Q: The target is the biotin carboxyl carrier protein of acetyl-CoA carboxylase, from Bacillota.

Target sequence: MGVTHEAPQPAKEGTLVLSPTVGVFYSAPSPDARPFVEVGDQVKKGDTLCIIEAMKLMNEIPAELDGTVAEICVGNGQVVEFNQPLFRIV

Starting minibinder: SMSPEEQLEFLIGSALADLEEFREAVREGDFERARQALENARFAYNAILDQIEEVRRARARRARQ

Folding the sequences together gives this model.
């Protein structure tokens, strides 16, 4: 049985960062580099979170707000779609 | 929602585009652009290696069903 009848399951807190395009998700600035962010990291507006590569274009995706990375929704090298969640920031 | 095979094809296309960019940059003598294009291709190469394994696993799962 679920937690309670009639109580909706709580929505996940925070703001989702969505992919602006179809492309390949990269978590680091180069194959040998540390990831831009990890779960638990504090970020500031403007910090690069990842790169989405599409057709020769490397799109850096910045944090749109200050917060903590609560979730990284996709894996390095994963093909992502338009509006696919990439991060959850709380 | 792309299948594992469709994702592999997308990654291969990305790698081919990067190598074409590399060739163009070399022809134009823009060696900074060429270096970056080759680095982008290296990203795609690593992703392809991982995705080949995902395709293999997905096919094995389907064969068991």
């Amino acid at each position: 049985m679920g937690v309670t009848h009639e109580a909706p399951q709580p929505a996940k807190e925070g703001t989702l960062v969505l992919s602006p395009t179809v492309g390949v998700f990269y978590s680091a600035p180069s194959p040998d580099a540390r990831p831009f962010v990890e779960v638990g990291d504090q970020v500031k507006k403007g910090d690069t979170l990842c790169i989405i590569e599409a057709m020769k274009l490397m799109n850096e995706i910045p944090a749109e707000l200050d917060g903590t990375v609560a979730e990284i929704c996709v894996g390095n090298g994963q093909v992502v779609e338009f509006n696919q969640p990439l991060f959850r920031i709380v | 929602s792309m299948s594992p095979e469709e994702q592999l094809e997308f990654l291969i296309g990305s790698a081919l585009a990067d190598l074409e960019e590399f060739r163009e940059a070399v022809r134009e003598g823009d060696f900074e652009r060429a270096r970056q294009a080759l680095e982008n291709a290296r990203f795609a190469y690593n992703a392809i290696l991982d995705q080949i394994e995902e395709v293999r696993r997905a096919r094995a799962r389907r064969a068991r069903q």

A: Every structure and every effect on binding here comes from computation, not experiment.

Q: I'm tempted to drop F43M from the panel. Would that mean missing a better binder?

A: Yes, keep it; it is predicted to bind far better. With Phe43 in its second helix, the binder has no reliable placement on the target. Met43 settles against the target's Tyr26 and the loop residues Pro29, Ser30 and Pro31. A flexible hydrophobic chain probably follows this surface better than a rigid ring. This mutant becomes the current lead.

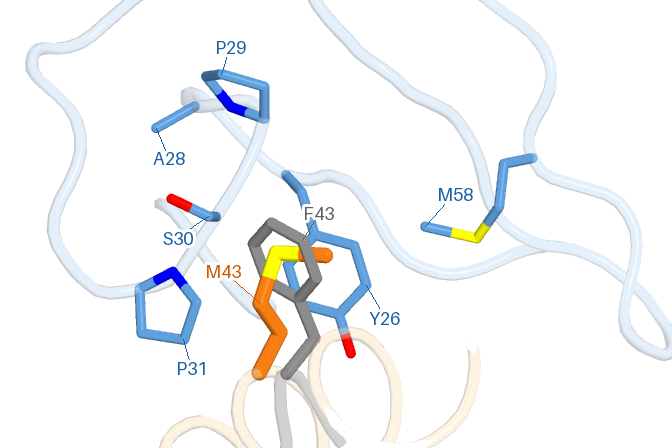
F43M near the target's Tyr26, Pro29, Ser30 and Pro31, with the old side chain gray, the new one orange and target residues blue. Each close-up shows one of several predicted models, with close polar atoms joined by dashes; the discussion ignores those that don't recur across predictions.

Q: Does M43L weaken or strengthen the binder's association with the target?

A: It weakens it, in the prediction. Leu43 still meets the target's Tyr26, Ser30 and Pro31 but loses Pro29. The shorter, branched chain seems to lack methionine's reach, so Met43 stays.

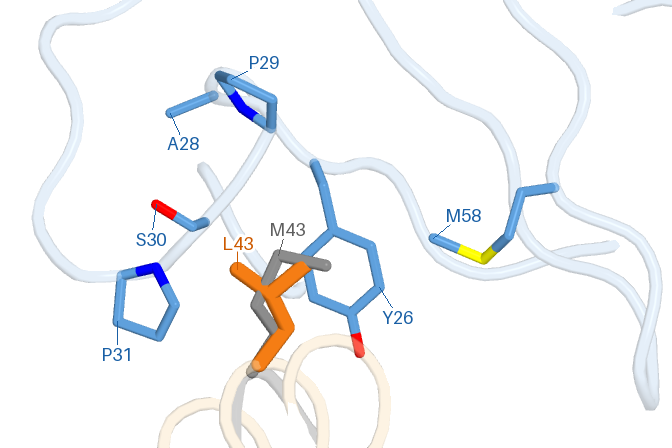
M43L beside the target's Tyr26, Pro29, Ser30 and Pro31.

Q: How do N40F and M43R together alter recognition of the target?

A: Predicted recognition worsens sharply. In the current lead, the binder's Asn40 rests on the target's Met58 and Met43 covers the Tyr26 patch; the mutant has no dependable pose. A charge on that largely nonpolar patch or a bulky ring at position 40 could be responsible.

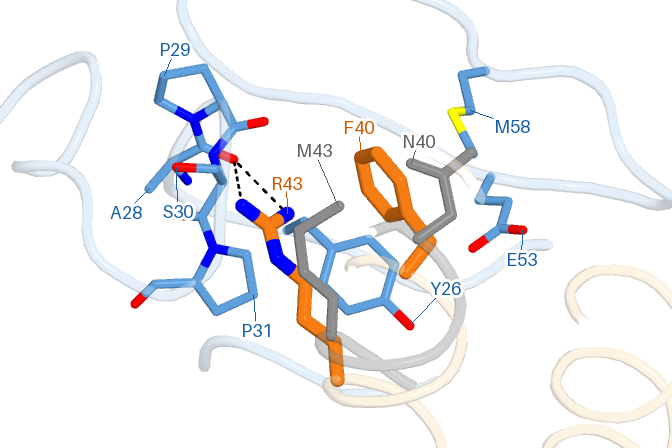
N40F and M43R with the target's Tyr26, Pro31 and Met58.

Q: Would I miss a better binder by leaving out E21T?

A: No, drop it; predicted binding declines steeply. Glu21, on the binder's first helix, lies against the target's Lys56, and with threonine the placement becomes uncertain. A long acidic side chain plausibly suits that lysine better than a short neutral one.

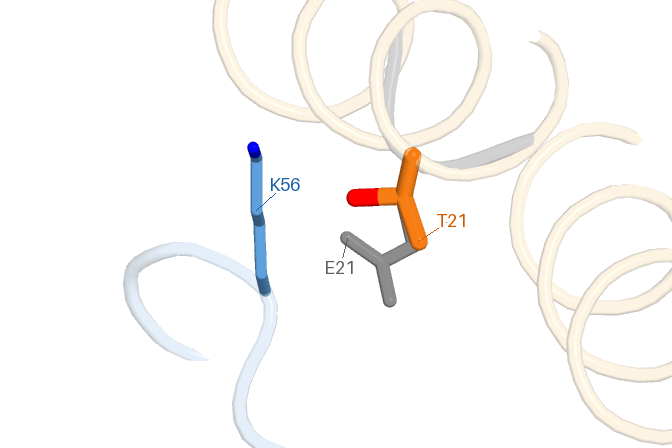
E21T laid onto the earlier design's pose, beside the target's Lys56.

Q: Does combining Q7A and S14R weaken or strengthen the association?

A: It is expected to weaken it greatly. On the binder's first helix, Gln7 touches the target's Val79 and Ser14 hydrogen-bonds to Glu53. The mutant cannot be placed with confidence. Alanine may give up packing, or arginine may crowd the site, but the effects cannot be separated.

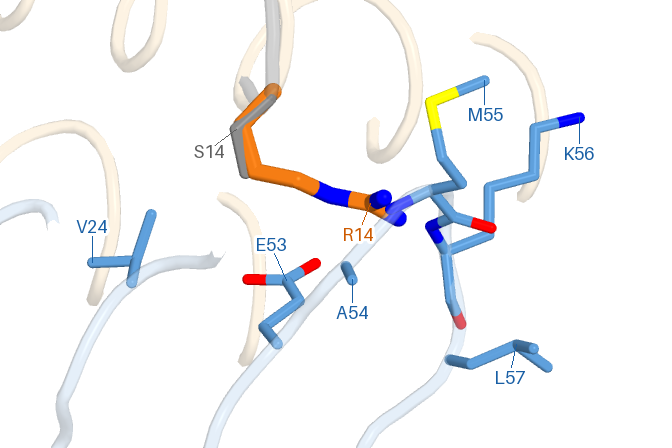
S14R laid onto the earlier design's pose, near the target's Val24, Glu53 and Met55.

Q: What does D18I do to recognition?

A: It becomes much worse in the model. The binder's Asp18, in the first helix, sits near the target's Glu53, an unfavorable pairing of negative charges. Yet isoleucine leaves no trustworthy pose, so removing the charge is evidently not enough.

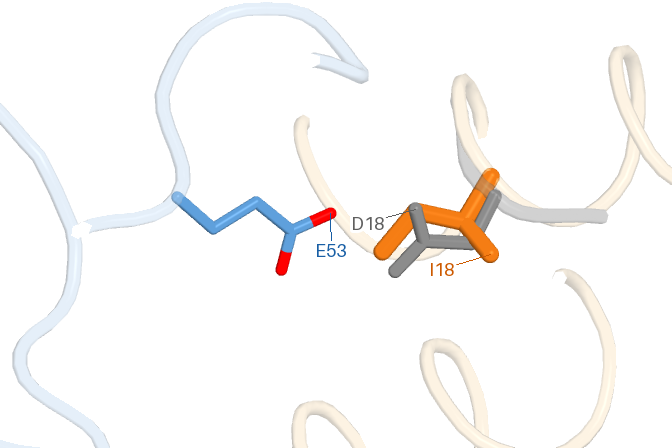
D18I laid onto the earlier design's pose, next to the target's Glu53.

Q: Suppose I drop F10V. Am I losing a better binder?

A: No, predicted binding falls a long way. Phe10, on the binder's first helix, spreads across the target's Val22, Gly23, Val24 and Val79. Val10 reaches only Val79, and a new contact between the binder's Glu39 and the target's Pro31 does not compensate. Glycine's lack of a side chain probably leaves room that a broad ring fills well.

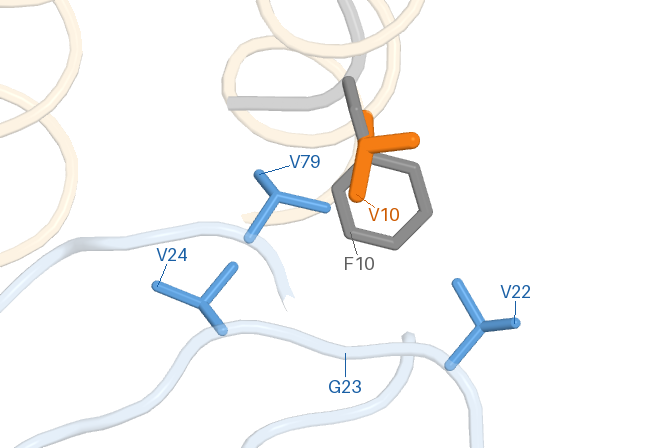
F10V with the target's Val22, Gly23, Val24 and Val79.

Q: Does F10L loosen or tighten the association?

A: It is predicted to loosen it greatly. With leucine replacing the ring over the target's Gly23 and neighboring valines, no convincing pose emerges. Together with the valine result, this suggests that the site needs phenylalanine's size and flat shape as well as its hydrophobicity.

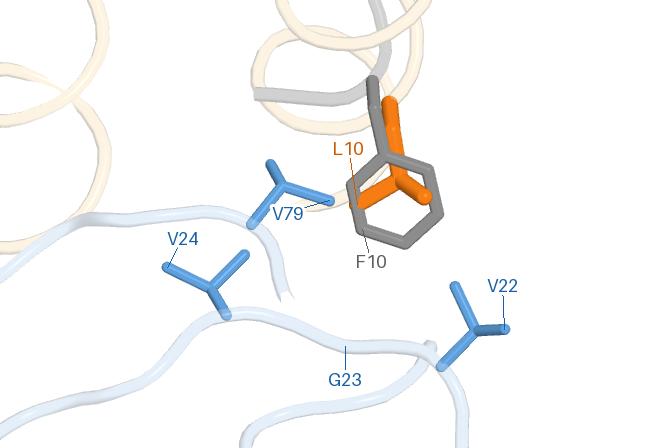
F10L with the target's Val22, Gly23, Val24 and Val79.

Q: How does recognition change with L11G and A44E?

A: It worsens greatly in the prediction. The binder's Leu11, in the first helix, packs against the target's Val24 and Val79, while Ala44, in the second, makes a backbone hydrogen bond to Tyr26. The mutant's placement is unreliable. Glycine removes a hydrophobic side chain and can destabilize a helix, and glutamate adds bulk and charge; either could matter.

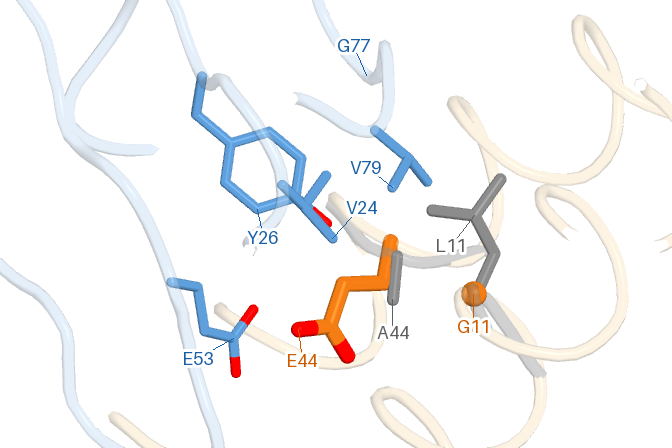
L11G and A44E laid onto the earlier design's pose, near the target's Val24, Tyr26, Glu53 and Val79.

Q: I'm inclined to cut L11M. Would a better binder go with it?

A: No, cut it; modelled binding is far poorer. Methionine keeps position 11 hydrophobic, yet the pose becomes uncertain. Leucine's compact branching may fit the target's Val24 and Val79 more closely.

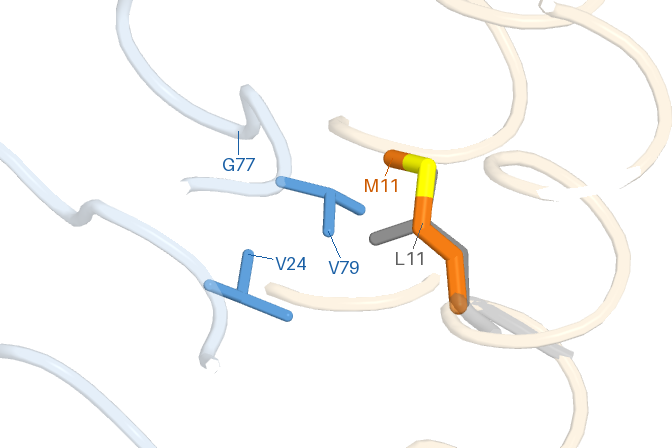
L11M laid onto the earlier design's pose, by the target's Val24 and Val79.

Q: Does M2V weaken or strengthen the association?

A: It weakens it substantially, as computed. Met2, in the binder's N-terminal loop, leans on the target's Val79 and forms a backbone hydrogen bond to Glu81. Val2 only grazes Glu81. The shorter chain may be unable to hold this end against the target.

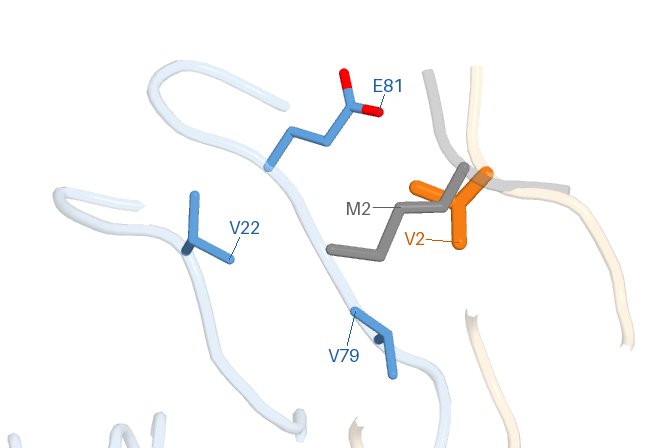
M2V near the target's Val22, Val79 and Glu81.

Q: How does L11N affect recognition?

A: Predicted recognition is far worse, with no credible pose. Asparagine is close to leucine in size, but its polar amide is a poor partner for the target's Val24 and Val79. The substitutions here suggest that both shape and hydrophobicity matter, and Leu11 stays.

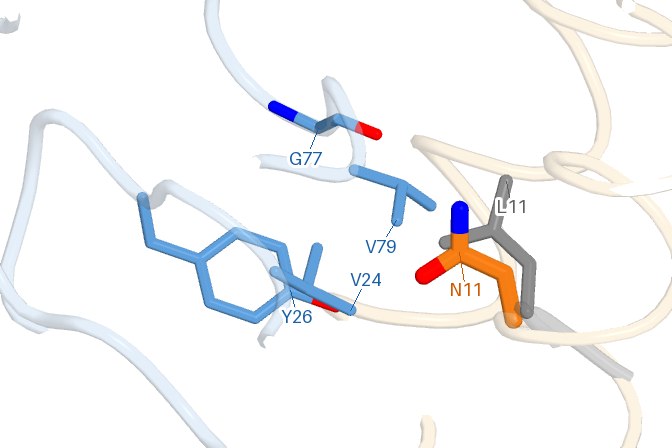
L11N laid onto the earlier design's pose, by the target's Val24 and Val79.

Q: If I take D18W off the panel, do I miss a better binder?

A: Yes, keep it; it is predicted to bind better. Where Asp18 put a like charge near the target's Glu53, Trp18 packs against Glu53, Lys56 and Met58. Isoleucine also removed the charge and fared badly, so the large ring's coverage is the likelier explanation. The gain comes despite the binder's Met2 losing Val79 and its Asn40 losing Met58. The current lead now carries F43M and D18W.

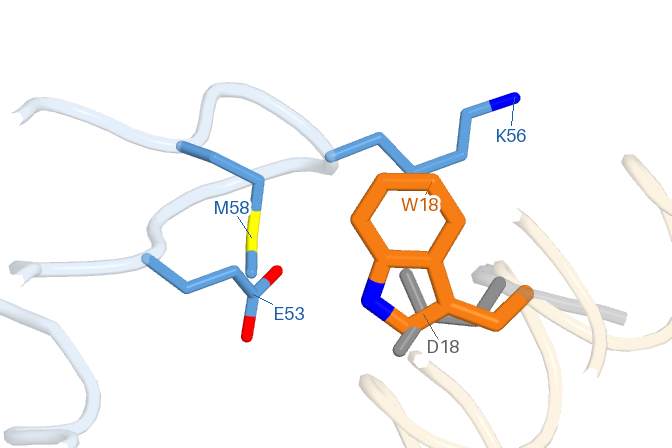
D18W with the target's Glu53, Lys56 and Met58.

Q: Do S14A and A47V together weaken or strengthen the association?

A: They are predicted to weaken it greatly. The binder's Ala14 cannot make serine's hydrogen bond to the target's Glu53. On the second helix, Val47 extends alanine's contact with the target's Gly77 to Tyr26 and Asn76. The binder's Met2 and Asn40 regain their packing and Trp18 hydrogen-bonds to Glu53, but the backbone bonds from Met2 to Glu81 and Ala44 to Tyr26 disappear. Added bulk may shift the helices, though neither edit is isolated.

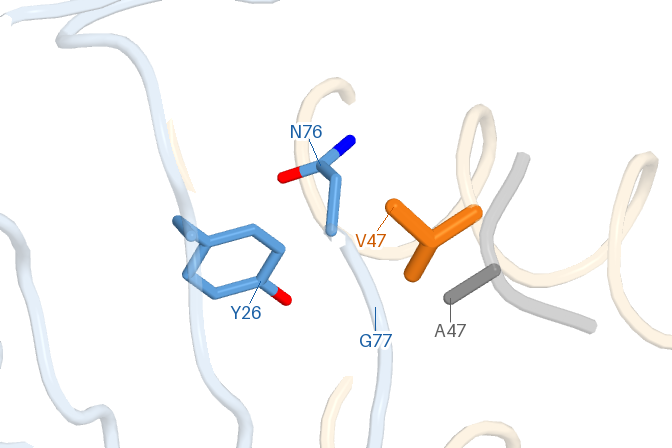
A47V beside the target's Tyr26, Asn76 and Gly77.

Q: How does S14N change the way the binder recognises the target?

A: Recognition worsens markedly in the model. The binder's Asn14 keeps the hydrogen bond to the target's Glu53 and adds packing there, while Trp18 also bonds to Glu53. These contacts do not explain the decline.

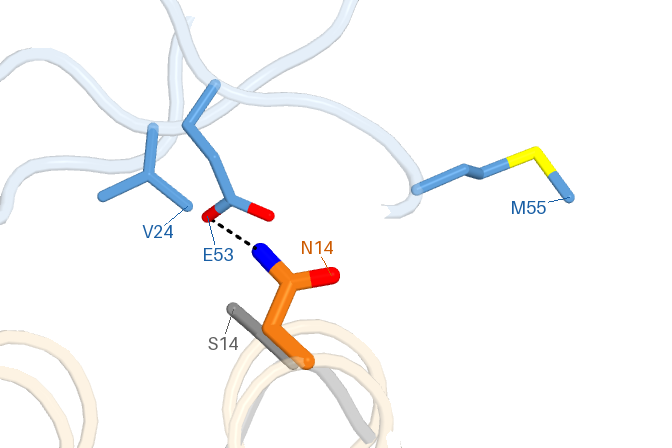
S14N near the target's Val24, Glu53 and Met55.

Q: I'm tempted to skip A44V. Would I be passing over a better binder?

A: No, skip it; expected binding drops sharply. The binder's Val44 only brushes the target's Tyr26 and Glu53, and alanine's backbone hydrogen bond to Tyr26 is gone. The binder's Trp18 gains a bond to Glu53 and Asn40 returns to Met58, without rescuing it. Valine's branching may fit poorly here.

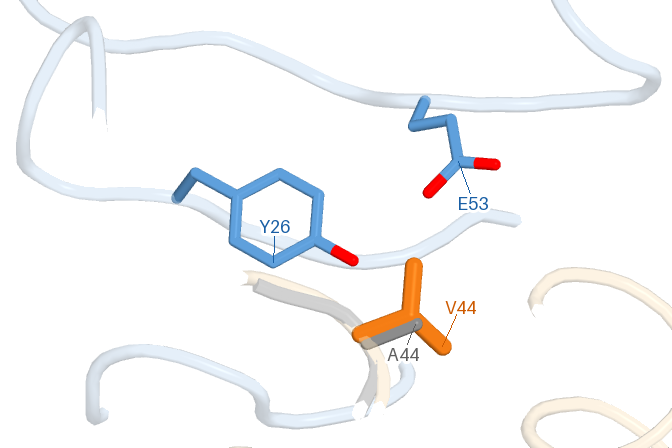
A44V with the target's Tyr26 and Glu53.

Q: Does pairing A44P with N46H weaken or strengthen the association?

A: It strengthens it, in the prediction. On the binder's second helix, Asn46 scarcely reached the target's Pro31, whereas His46 packs against it, as aromatic rings often do with proline. Pro44, like valine, loses the bond to Tyr26 and only skims Tyr26 and Glu53, so that loss alone cannot explain the valine result. The binder's Met2 regains Val79 but loses its bond to Glu81, Trp18 hydrogen-bonds to Glu53, and Asn40 meets Met58 again. Neither edit can be credited alone, and both join the current lead.

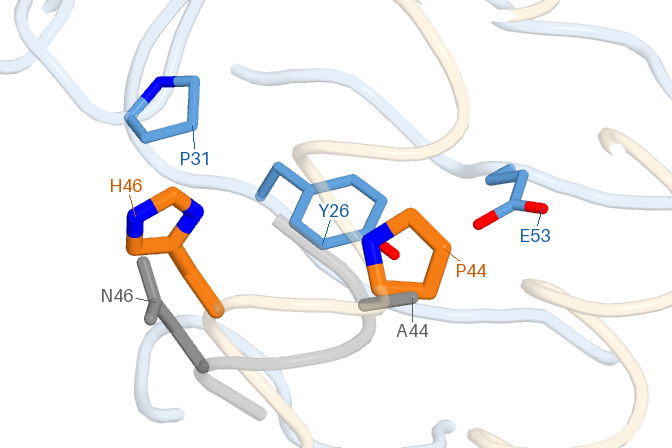
A44P and N46H with the target's Tyr26, Pro31 and Glu53.

Q: How does E21R alter recognition?

A: Predicted recognition is much worse. In the current lead, Glu21 forms a salt bridge with the target's Lys56. Arg21 packs on that lysine and hydrogen-bonds to its backbone, but replaces opposite charges with like ones. As with threonine, losing the acid is the probable cost, so Glu21 stays.

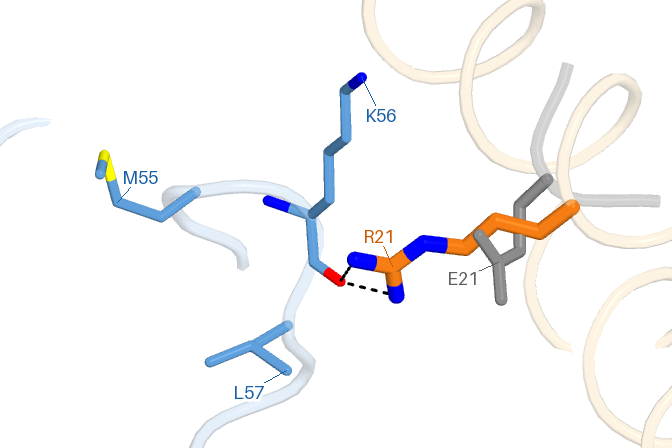
E21R beside the target's Met55, Lys56 and Leu57.

Q: Which design comes out best overall?

A: The one carrying F43M, D18W, A44P and N46H. It has a confidently modelled interface and is predicted to bind far better than the start.

Final sequence: SMSPEEQLEFLIGSALAWLEEFREAVREGDFERARQALENARMPYHAILDQIEEVRRARARRARQ

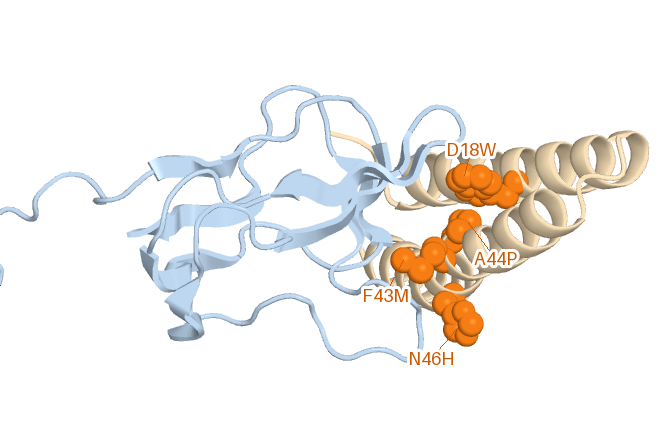
The final complex, with the target pale blue, the binder pale orange and side chains that differ from the start shown as orange spheres.

Q: What does this target want from a binder?

A: The predictions favor closely fitted hydrophobic side chains, with complementary charges alongside. The target's Val22, Gly23, Val24 and Val79 suit a flat ring at binder position 10 and leucine at 11, supported by Met2 and Gln7. Around the target's Glu53, Lys56, Leu57 and Met58, they favor tryptophan at 18, for packing and a hydrogen bond, and glutamate at 21 for the salt bridge. The binder's Ala17 and Asn40 add packing nearby.

The target's Tyr26 and Pro29–Pro31 loop suit a long, flexible methionine at 43. His46, supported only in combination with Pro44, rests on Pro31. So does the binder's Arg42, which also pairs with the target's Asp32 but was never varied.

The predictions argue against smaller side chains at 2 and 10, replacing Leu11 or Ser14, aspartate or isoleucine at 18, losing the acid at 21, phenylalanine or leucine at 43, and valine at 44. They favor matching shape and charge over simply adding contacts.